# Side-chain swaps in a nanobody against a bacterial ester cyclase

The target is a bacterial ester cyclase.

Target sequence: MSAETNKQLVQLWILEGWNKNKNKEVIEQVFAQNWIDGNPSFTDQPQGIEGALYFVNVYRNIFPDIQFELTHIISDEKFVTFRFVAEATHQGEFMGINPTGKRVKFSGIVIHRVENNRFVETWNEIDLLGIKNQLEKN

Starting nanobody, numbered sequentially along the chain: QVQLVESGGGLVQPGGSLRLSCVDSRSNFDSYAMNWYRQAPGKERELVAALERILGTKYADSVKGRFTISRDNAKNTVYLQMRDLKPEDTAVYYCNLESSRRGEPSPWGQGTQVTVSS

The two are predicted to dock like this:
């Protein structure tokens, strides 16, 4: 796999999948069927590619209008890493906080391991405390 | 490799309290969901309480209002505070983290026995 092809997978997933609300249409082009969540956040997350869709559904329920900006994409032949900034409206329960309608802005870093032109394993670090602090402010 | 050690079980009367502990000495403790499960004789293991990164705490309906999950990051410990215990709560209690699904399930520990008897 080339570093450029790996960056294109990220761009497809974020710009077409997330930003256009087309995750279901593009997920099989981007994720391996046996995909692994490297640091899973959810008790009921299914194994494999259904786990990736589960992740999407959780975030979409909390932040239905979420939009991502890709600020950095760095890749070698095996791994692609990106940093994002996201903006969204808080419309679902998050860390025990009922929907507030507030706009939030937050960032994260995601690492994908790539095999056969698909994401096979993913780690994410998302500024969840930053979101919580924004939601609790007057 | 994850090693989780449960403790704090015992024999209590109905209405009593126990605090269970789960210690993880080998992993990045705060990066994963941490869950408590229980298994009564002849029954399947069931989720009791979850401490999830994004959604926060979750509880089985049968224990809501009576059980509280909490975390002490300085001690790498997750607690299950159990109050108003009932005979139906008799089970072996296990902690487990929602580990990587690299095709290897997290192994279960020995658990800690909770017995609620009149």

All structures here are computed, and the effect of each swap is inferred from those predictions rather than measured.

## Trial 1: E98V

E98V, in the binder's CDR3, is predicted to boost binding. E98 lies against the target's P40 and T43, while the valine keeps only P40. Binder Y32 also loses P40, and R101 loses the target's Q47. Fewer contacts hardly explain a gain, but removing a charge from beside a proline ring may help. V98 is carried forward.

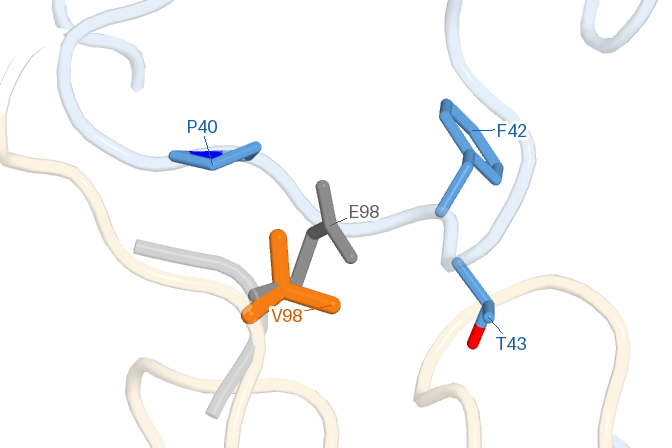
E98V beside target P40, F42 and T43, with the old side chain gray, the new one orange and target residues blue. Throughout, dashed lines are the polar contacts of just the one model drawn; a bond that most other predictions lack is treated as absent in the text.

## Trial 2: I54L/G103D

Computed binding goes down with I54L/G103D. Binder I54, in CDR2, nestles among the target's F42, Y59, F94 and L128 and forms a backbone hydrogen bond with M95. Leucine keeps all this and adds I62, while CDR3 position 103 makes no lasting contact as either residue. Binder R102 loses the target's I36, but the cause of the decline is unclear. Neither swap is kept.

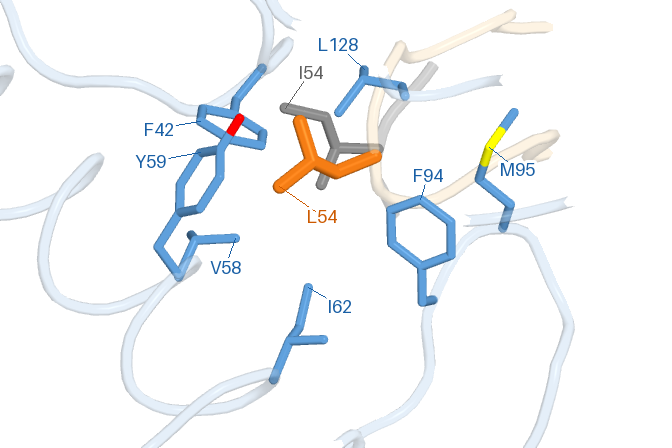
I54L among target F42, Y59, I62, F94, M95 and L128.

## Trial 3: A50R

With A50R in CDR2, the nanobody is expected to be a much stronger binder. Alanine only grazes the target's T43, whereas arginine is long enough to rest against it, bringing a positive charge near the acidic D44. The binder repositions, giving up N35's hydrogen bond to target T43, E52's packing against F42 and I54's against Y59, while Y32 gains target P40, S41 and F42. Reach and charge plausibly both help. The best design so far now carries V98 and R50.

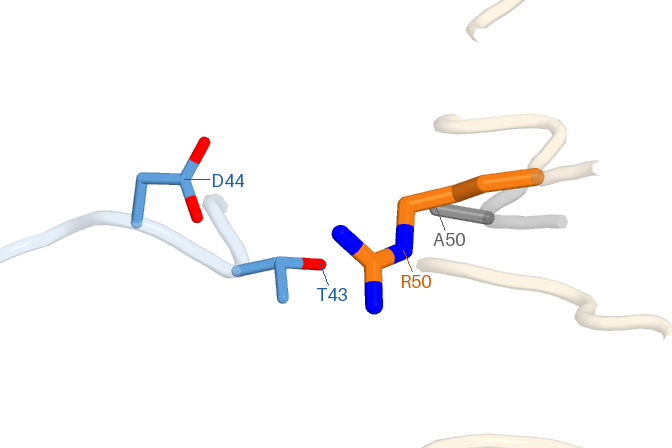
A50R next to target T43 and D44.

## Trial 4: R50S

R50S is predicted to impair binding severely. Serine hydrogen-bonds to the target's T43, and the binder moves again, recovering the N35, E52 and I54 contacts it had just given up while Y32 loses target S41, F42 and T43. A small polar group seems a poor substitute for a long, charged side chain, so R50 stays.

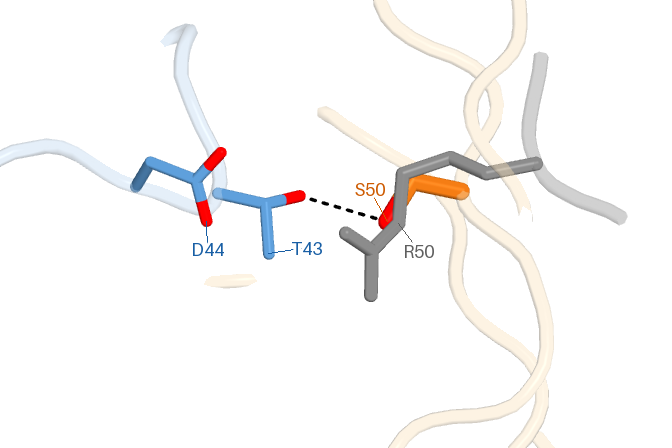
R50S next to target T43 and D44.

## Trial 5: L55I

Computed binding drops sharply with L55I, in CDR2. Leucine leans on the target's F42; isoleucine touches both F42 and V58, and binder R50 gains a hydrogen bond to T43 and a salt bridge with D44. These additions do not explain the loss. Branching next to the backbone may suit this loop position poorly, and L55 is retained.

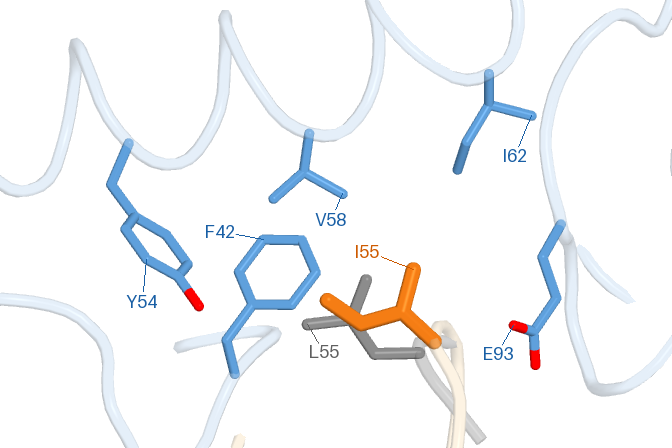
L55I near target F42, V58, I62 and E93.

## Trial 6: E52Q/I54F

The CDR2 pair E52Q/I54F is expected to give a far weaker binder. E52 normally hydrogen-bonds to the target's T43, including its backbone, and I54 sits against F42, F94 and L128. The variant cannot be placed reliably on the target, so its contacts are unknown. Either the lost charge or the added bulk could be responsible, and both swaps are dropped.

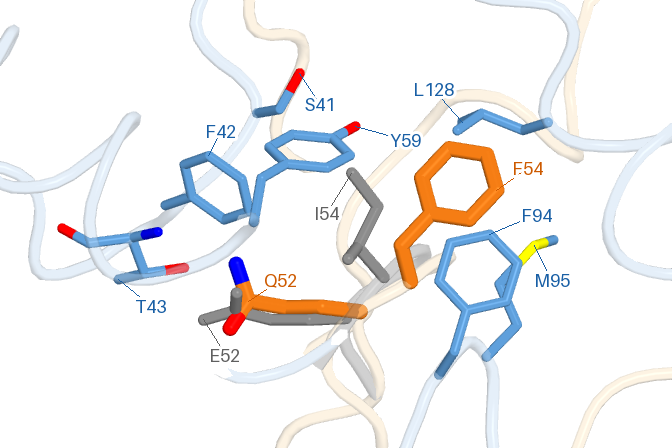
E52Q/I54F laid onto the earlier design's pose, near target F42, T43, F94 and L128.

## Trial 7: I54Y/R102Y

I54Y/R102Y is predicted to diminish binding greatly, and again no dependable arrangement emerges. One tyrosine replaces the compact I54 in its hydrophobic site. The other replaces CDR3's R102, which touches the target's I36 and G38, shares a backbone hydrogen bond with G38 and forms a salt bridge with E121. Crowding and a lost charge pair are both possible causes. Neither tyrosine is kept.

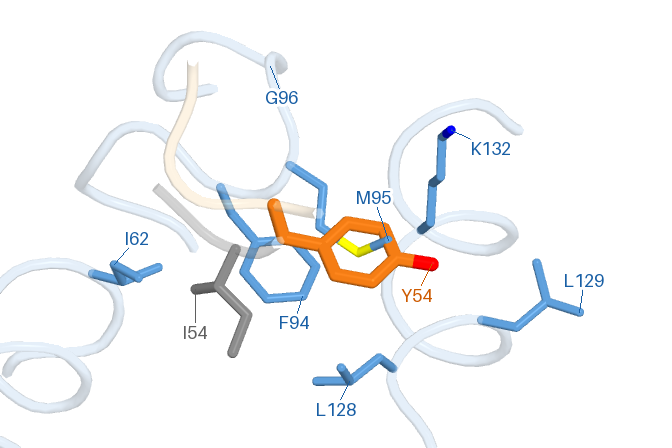
I54Y laid onto the earlier design's pose, near target I62, F94, M95 and L128.

## Trial 8: I54F

I54F alone sends computed binding steeply down. This swap is therefore enough to leave the binder without a reliable placement, and E52Q's own effect remains unknown. Phenylalanine is hydrophobic like isoleucine, but its rigid ring is probably too large for the space between the target's F42, F94 and L128. I54 stays.

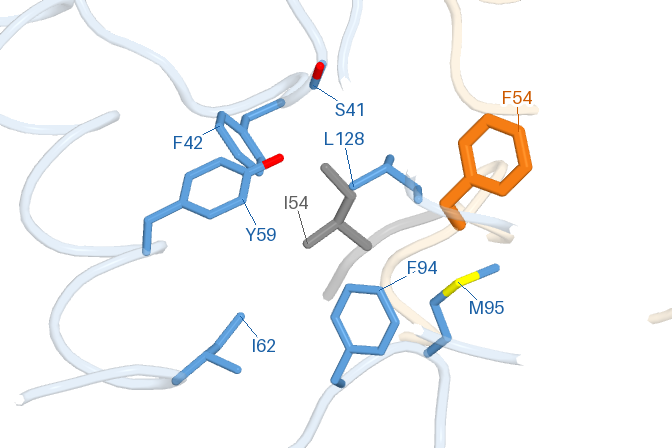
I54F among target F42, Y59, F94, M95 and L128.

## Trial 9: R50S/S100M

R50S/S100M is expected to make a much weaker binder. In CDR3, S100 only skims the target's G38, N39 and P40, while methionine reaches D37, P40, Q45 and Q47. However, S50 again trades arginine's packing for a hydrogen bond to T43, and the binder moves much as in trial 4. The methionine's contacts do not rescue it, and the pair is discarded.

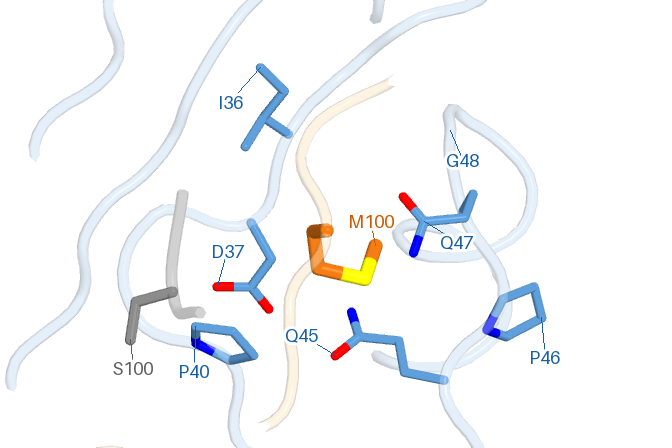
S100M near target D37, P40, Q45 and Q47, with the old binder laid onto the new pose.

## Trial 10: L55V/R101Y

Predicted binding is impaired by L55V/R101Y. The shorter V55 leaves the target's F42 for E93, an acidic partner for a hydrophobic group. In CDR3, R101 only brushes target G38, whereas tyrosine meets N39. Binder D30 and R50 gain salt bridges with target K132 and D44 respectively, but Y32 loses P40, S41 and F42. Reduced cover of F42 may matter, though the swaps cannot be separated. Neither is retained.

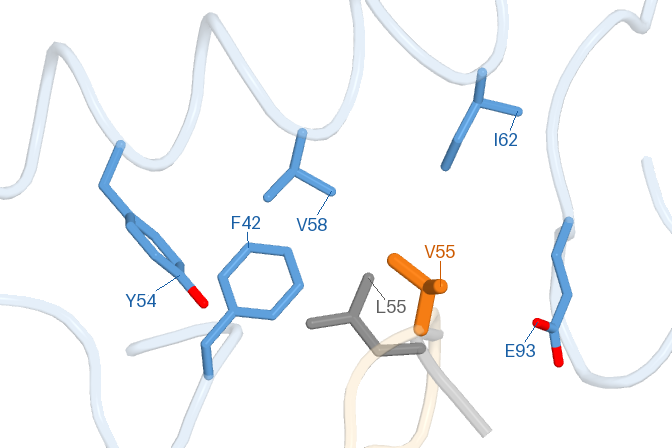
L55V near target F42, V58, I62 and E93.

## Trial 11: L55S

L55S is predicted to diminish binding markedly. Serine makes only glancing contact with the target's F42, V58, I62 and E93. Binder Y32 again loses P40, S41 and F42, and E52 ends up near the like-charged target D44. Together with the isoleucine and valine variants, this suggests that position 55 needs leucine's shape as well as its hydrophobicity. L55 remains.

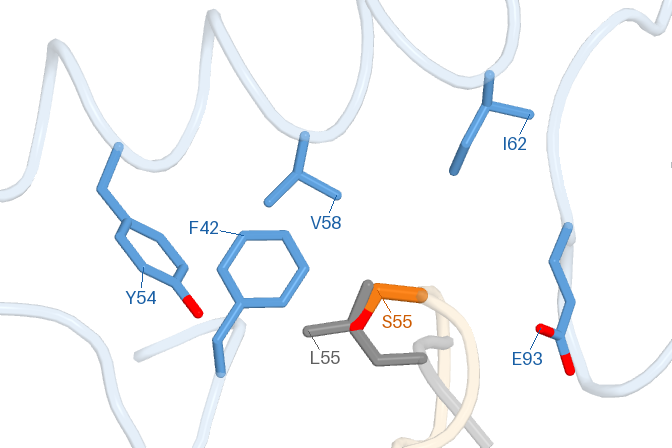
L55S near target F42, V58, I62 and E93.

## Trial 12: I54L

Computed binding falls a long way with I54L on its own. Leucine preserves isoleucine's contacts and adds the target's Y59 and I62, while binder Y32 loses T43 and R102 loses its packing against G38. The local contacts do not account for so large a drop. The site appears sensitive to shape even at equal size, and I54 is kept.

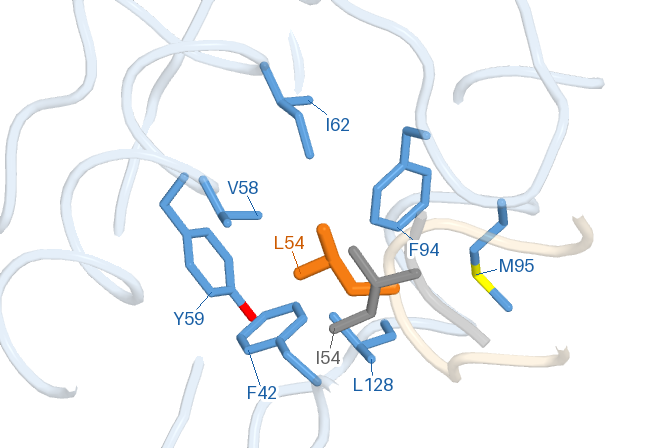
I54L among target F42, Y59, I62, F94, M95 and L128.

## Trial 13: R102M

The R102M variant is expected to be a weaker binder. Methionine still touches the target's I36, but loses G38, the backbone hydrogen bond to it and the salt bridge with E121. A neutral chain apparently replaces only the nonpolar part of arginine's role, so R102 stays.

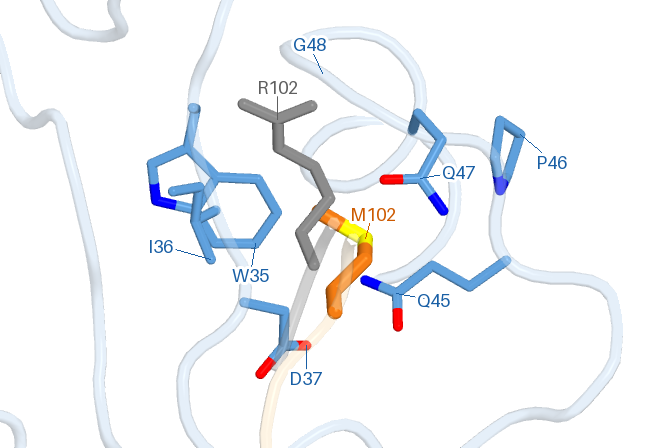
R102M near target I36, D37 and Q47, with the old binder laid onto the new pose.

## Trial 14: Y32R/V98L

Computed binding goes up with Y32R/V98L. In CDR1, Y32 lies along the target's P40 through T43. Arginine keeps P40 and S41, hydrogen-bonds to the backbone of N39 and forms a salt bridge with E125. V98 has no lasting contact by now, but the longer leucine reaches P40, S41 and F42.

Binder R50 also pairs with target D44, N35 regains T43 and E52 regains F42, while R102 leaves I36 and G38. The two swaps may divide the work, one polar and one hydrophobic, but neither can be credited alone. Both join R50 in the best design so far.

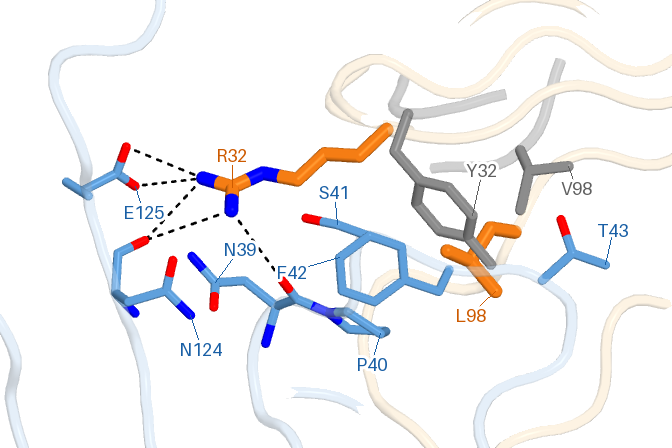
Y32R/V98L beside target N39, P40, S41, F42 and E125.

## Trial 15: R32S/L98R

R32S/L98R is predicted to impair binding heavily. S32 touches only the target's S41, giving up N39, P40 and the E125 salt bridge. R98 meets P40 and T43 but leaves S41 and F42, and it returns a charge to the position where removing one helped in trial 1. Either change could be costly, and neither is carried forward.

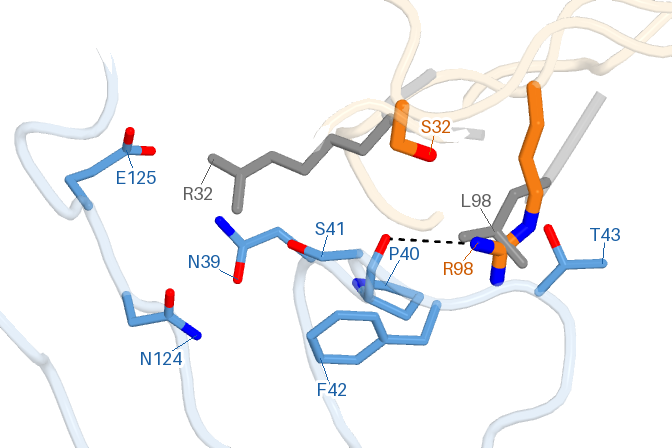
R32S/L98R beside target N39, P40, S41, F42, T43 and E125.

## Trial 16: R50K/L98G

R50K/L98G lowers computed binding. Lysine reproduces arginine's contact with the target's T43 and its salt bridge with D44. Glycine, lacking a side chain, gives up leucine's hold on P40, S41 and F42. Binder S31 picks up target N39 and P40, but R32 loses E125. The contacts point toward the glycine, although lysine is not tested alone. The pair is set aside.

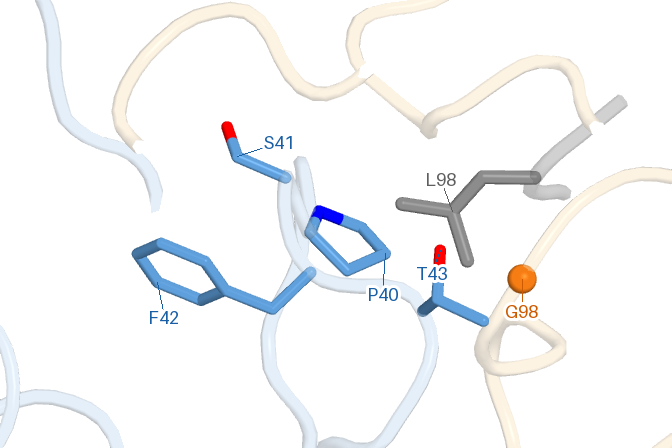
L98G beside target P40, S41, F42 and T43.

## Trial 17: R50A

Reverting with R50A is expected to give a far weaker binder. Alanine scarcely reaches the target's T43 and cannot pair with D44. Binder K58 takes over that salt bridge, but R32 loses its own with target E125, along with its packing against N39 and S41. R50 may thus help position the wider interface, and it stays.

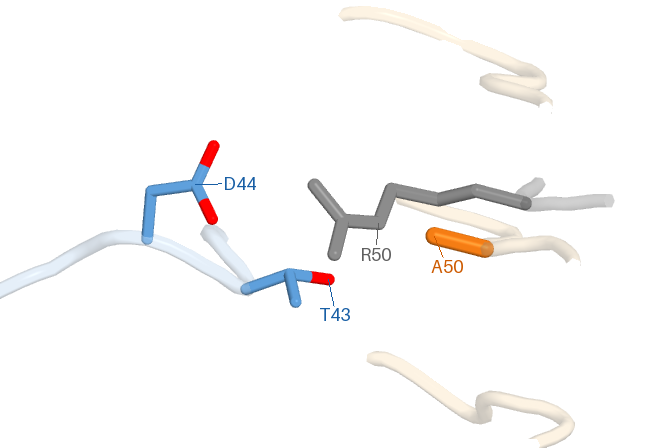
R50A next to target T43 and D44.

## Trial 18: R50S/R102K

Computed binding goes down substantially with R50S/R102K. S50 hydrogen-bonds to the target's T43 but loses D44. R102, which now lies against target D37, P40, Q45 and Q47 and hydrogen-bonds to the backbones of D37 and F42, becomes a lysine touching only I36. Binder R32 also loses target E125. Since R50S alone carries a large predicted penalty in trial 4, lysine's share is uncertain. Both swaps are dropped.

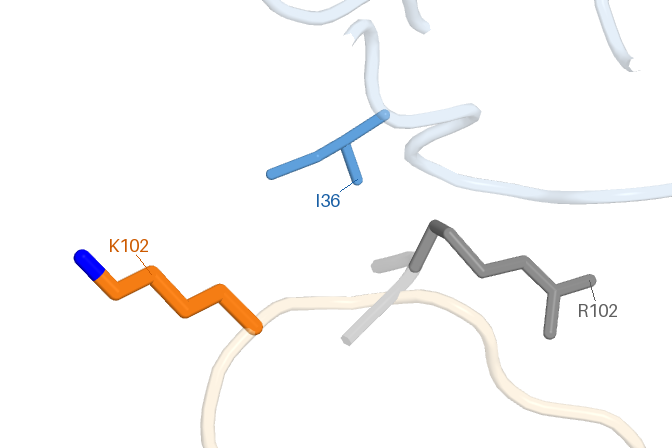
R102K near target I36, with the old binder laid onto the new pose.

## The resulting design: Y32R/A50R/E98L

The best design overall comes from trial 14. It is expected to be a much stronger binder than the starting nanobody, though its modelled interface is only moderately certain.

Final sequence: QVQLVESGGGLVQPGGSLRLSCVDSRSNFDSRAMNWYRQAPGKERELVARLERILGTKYADSVKGRFTISRDNAKNTVYLQMRDLKPEDTAVYYCNLLSSRRGEPSPWGQGTQVTVSS

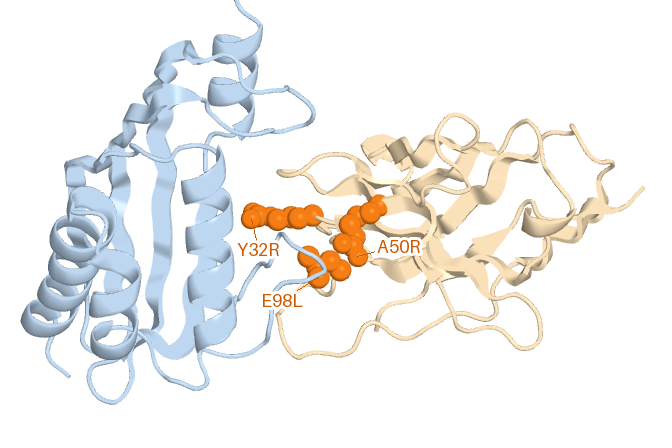
The whole final complex, with the target pale blue, the binder pale orange and the side chains that differ from the start as orange spheres.

## What this target wants from a binder

The predictions favor a binder that grips the target's loop from N39 to D44. A long, positive side chain at binder position 50, against T43 and D44, has the clearest support, with arginine preferred to alanine or serine. Binder N35 and E52 supply hydrogen bonds to T43, though neither is tested alone. Arginine at 32, reaching target N39 and E125, is favored together with leucine at 98, covering P40 through F42.

On the hydrophobic patch formed by target F42, V58, Y59, F94 and L128, the predictions favor isoleucine at binder position 54 and leucine at 55. Arginine is also preferred at 102, although its partners vary between designs.

They argue against aromatic rings at 54, small residues at 50, a charge or glycine at 98, and shortening 55, with some of this evidence coming from paired swaps. Even exchanging leucine and isoleucine at 54 or 55 sharply lowers predicted binding while adding contacts, so shape appears to matter more here than how much of the target a side chain touches.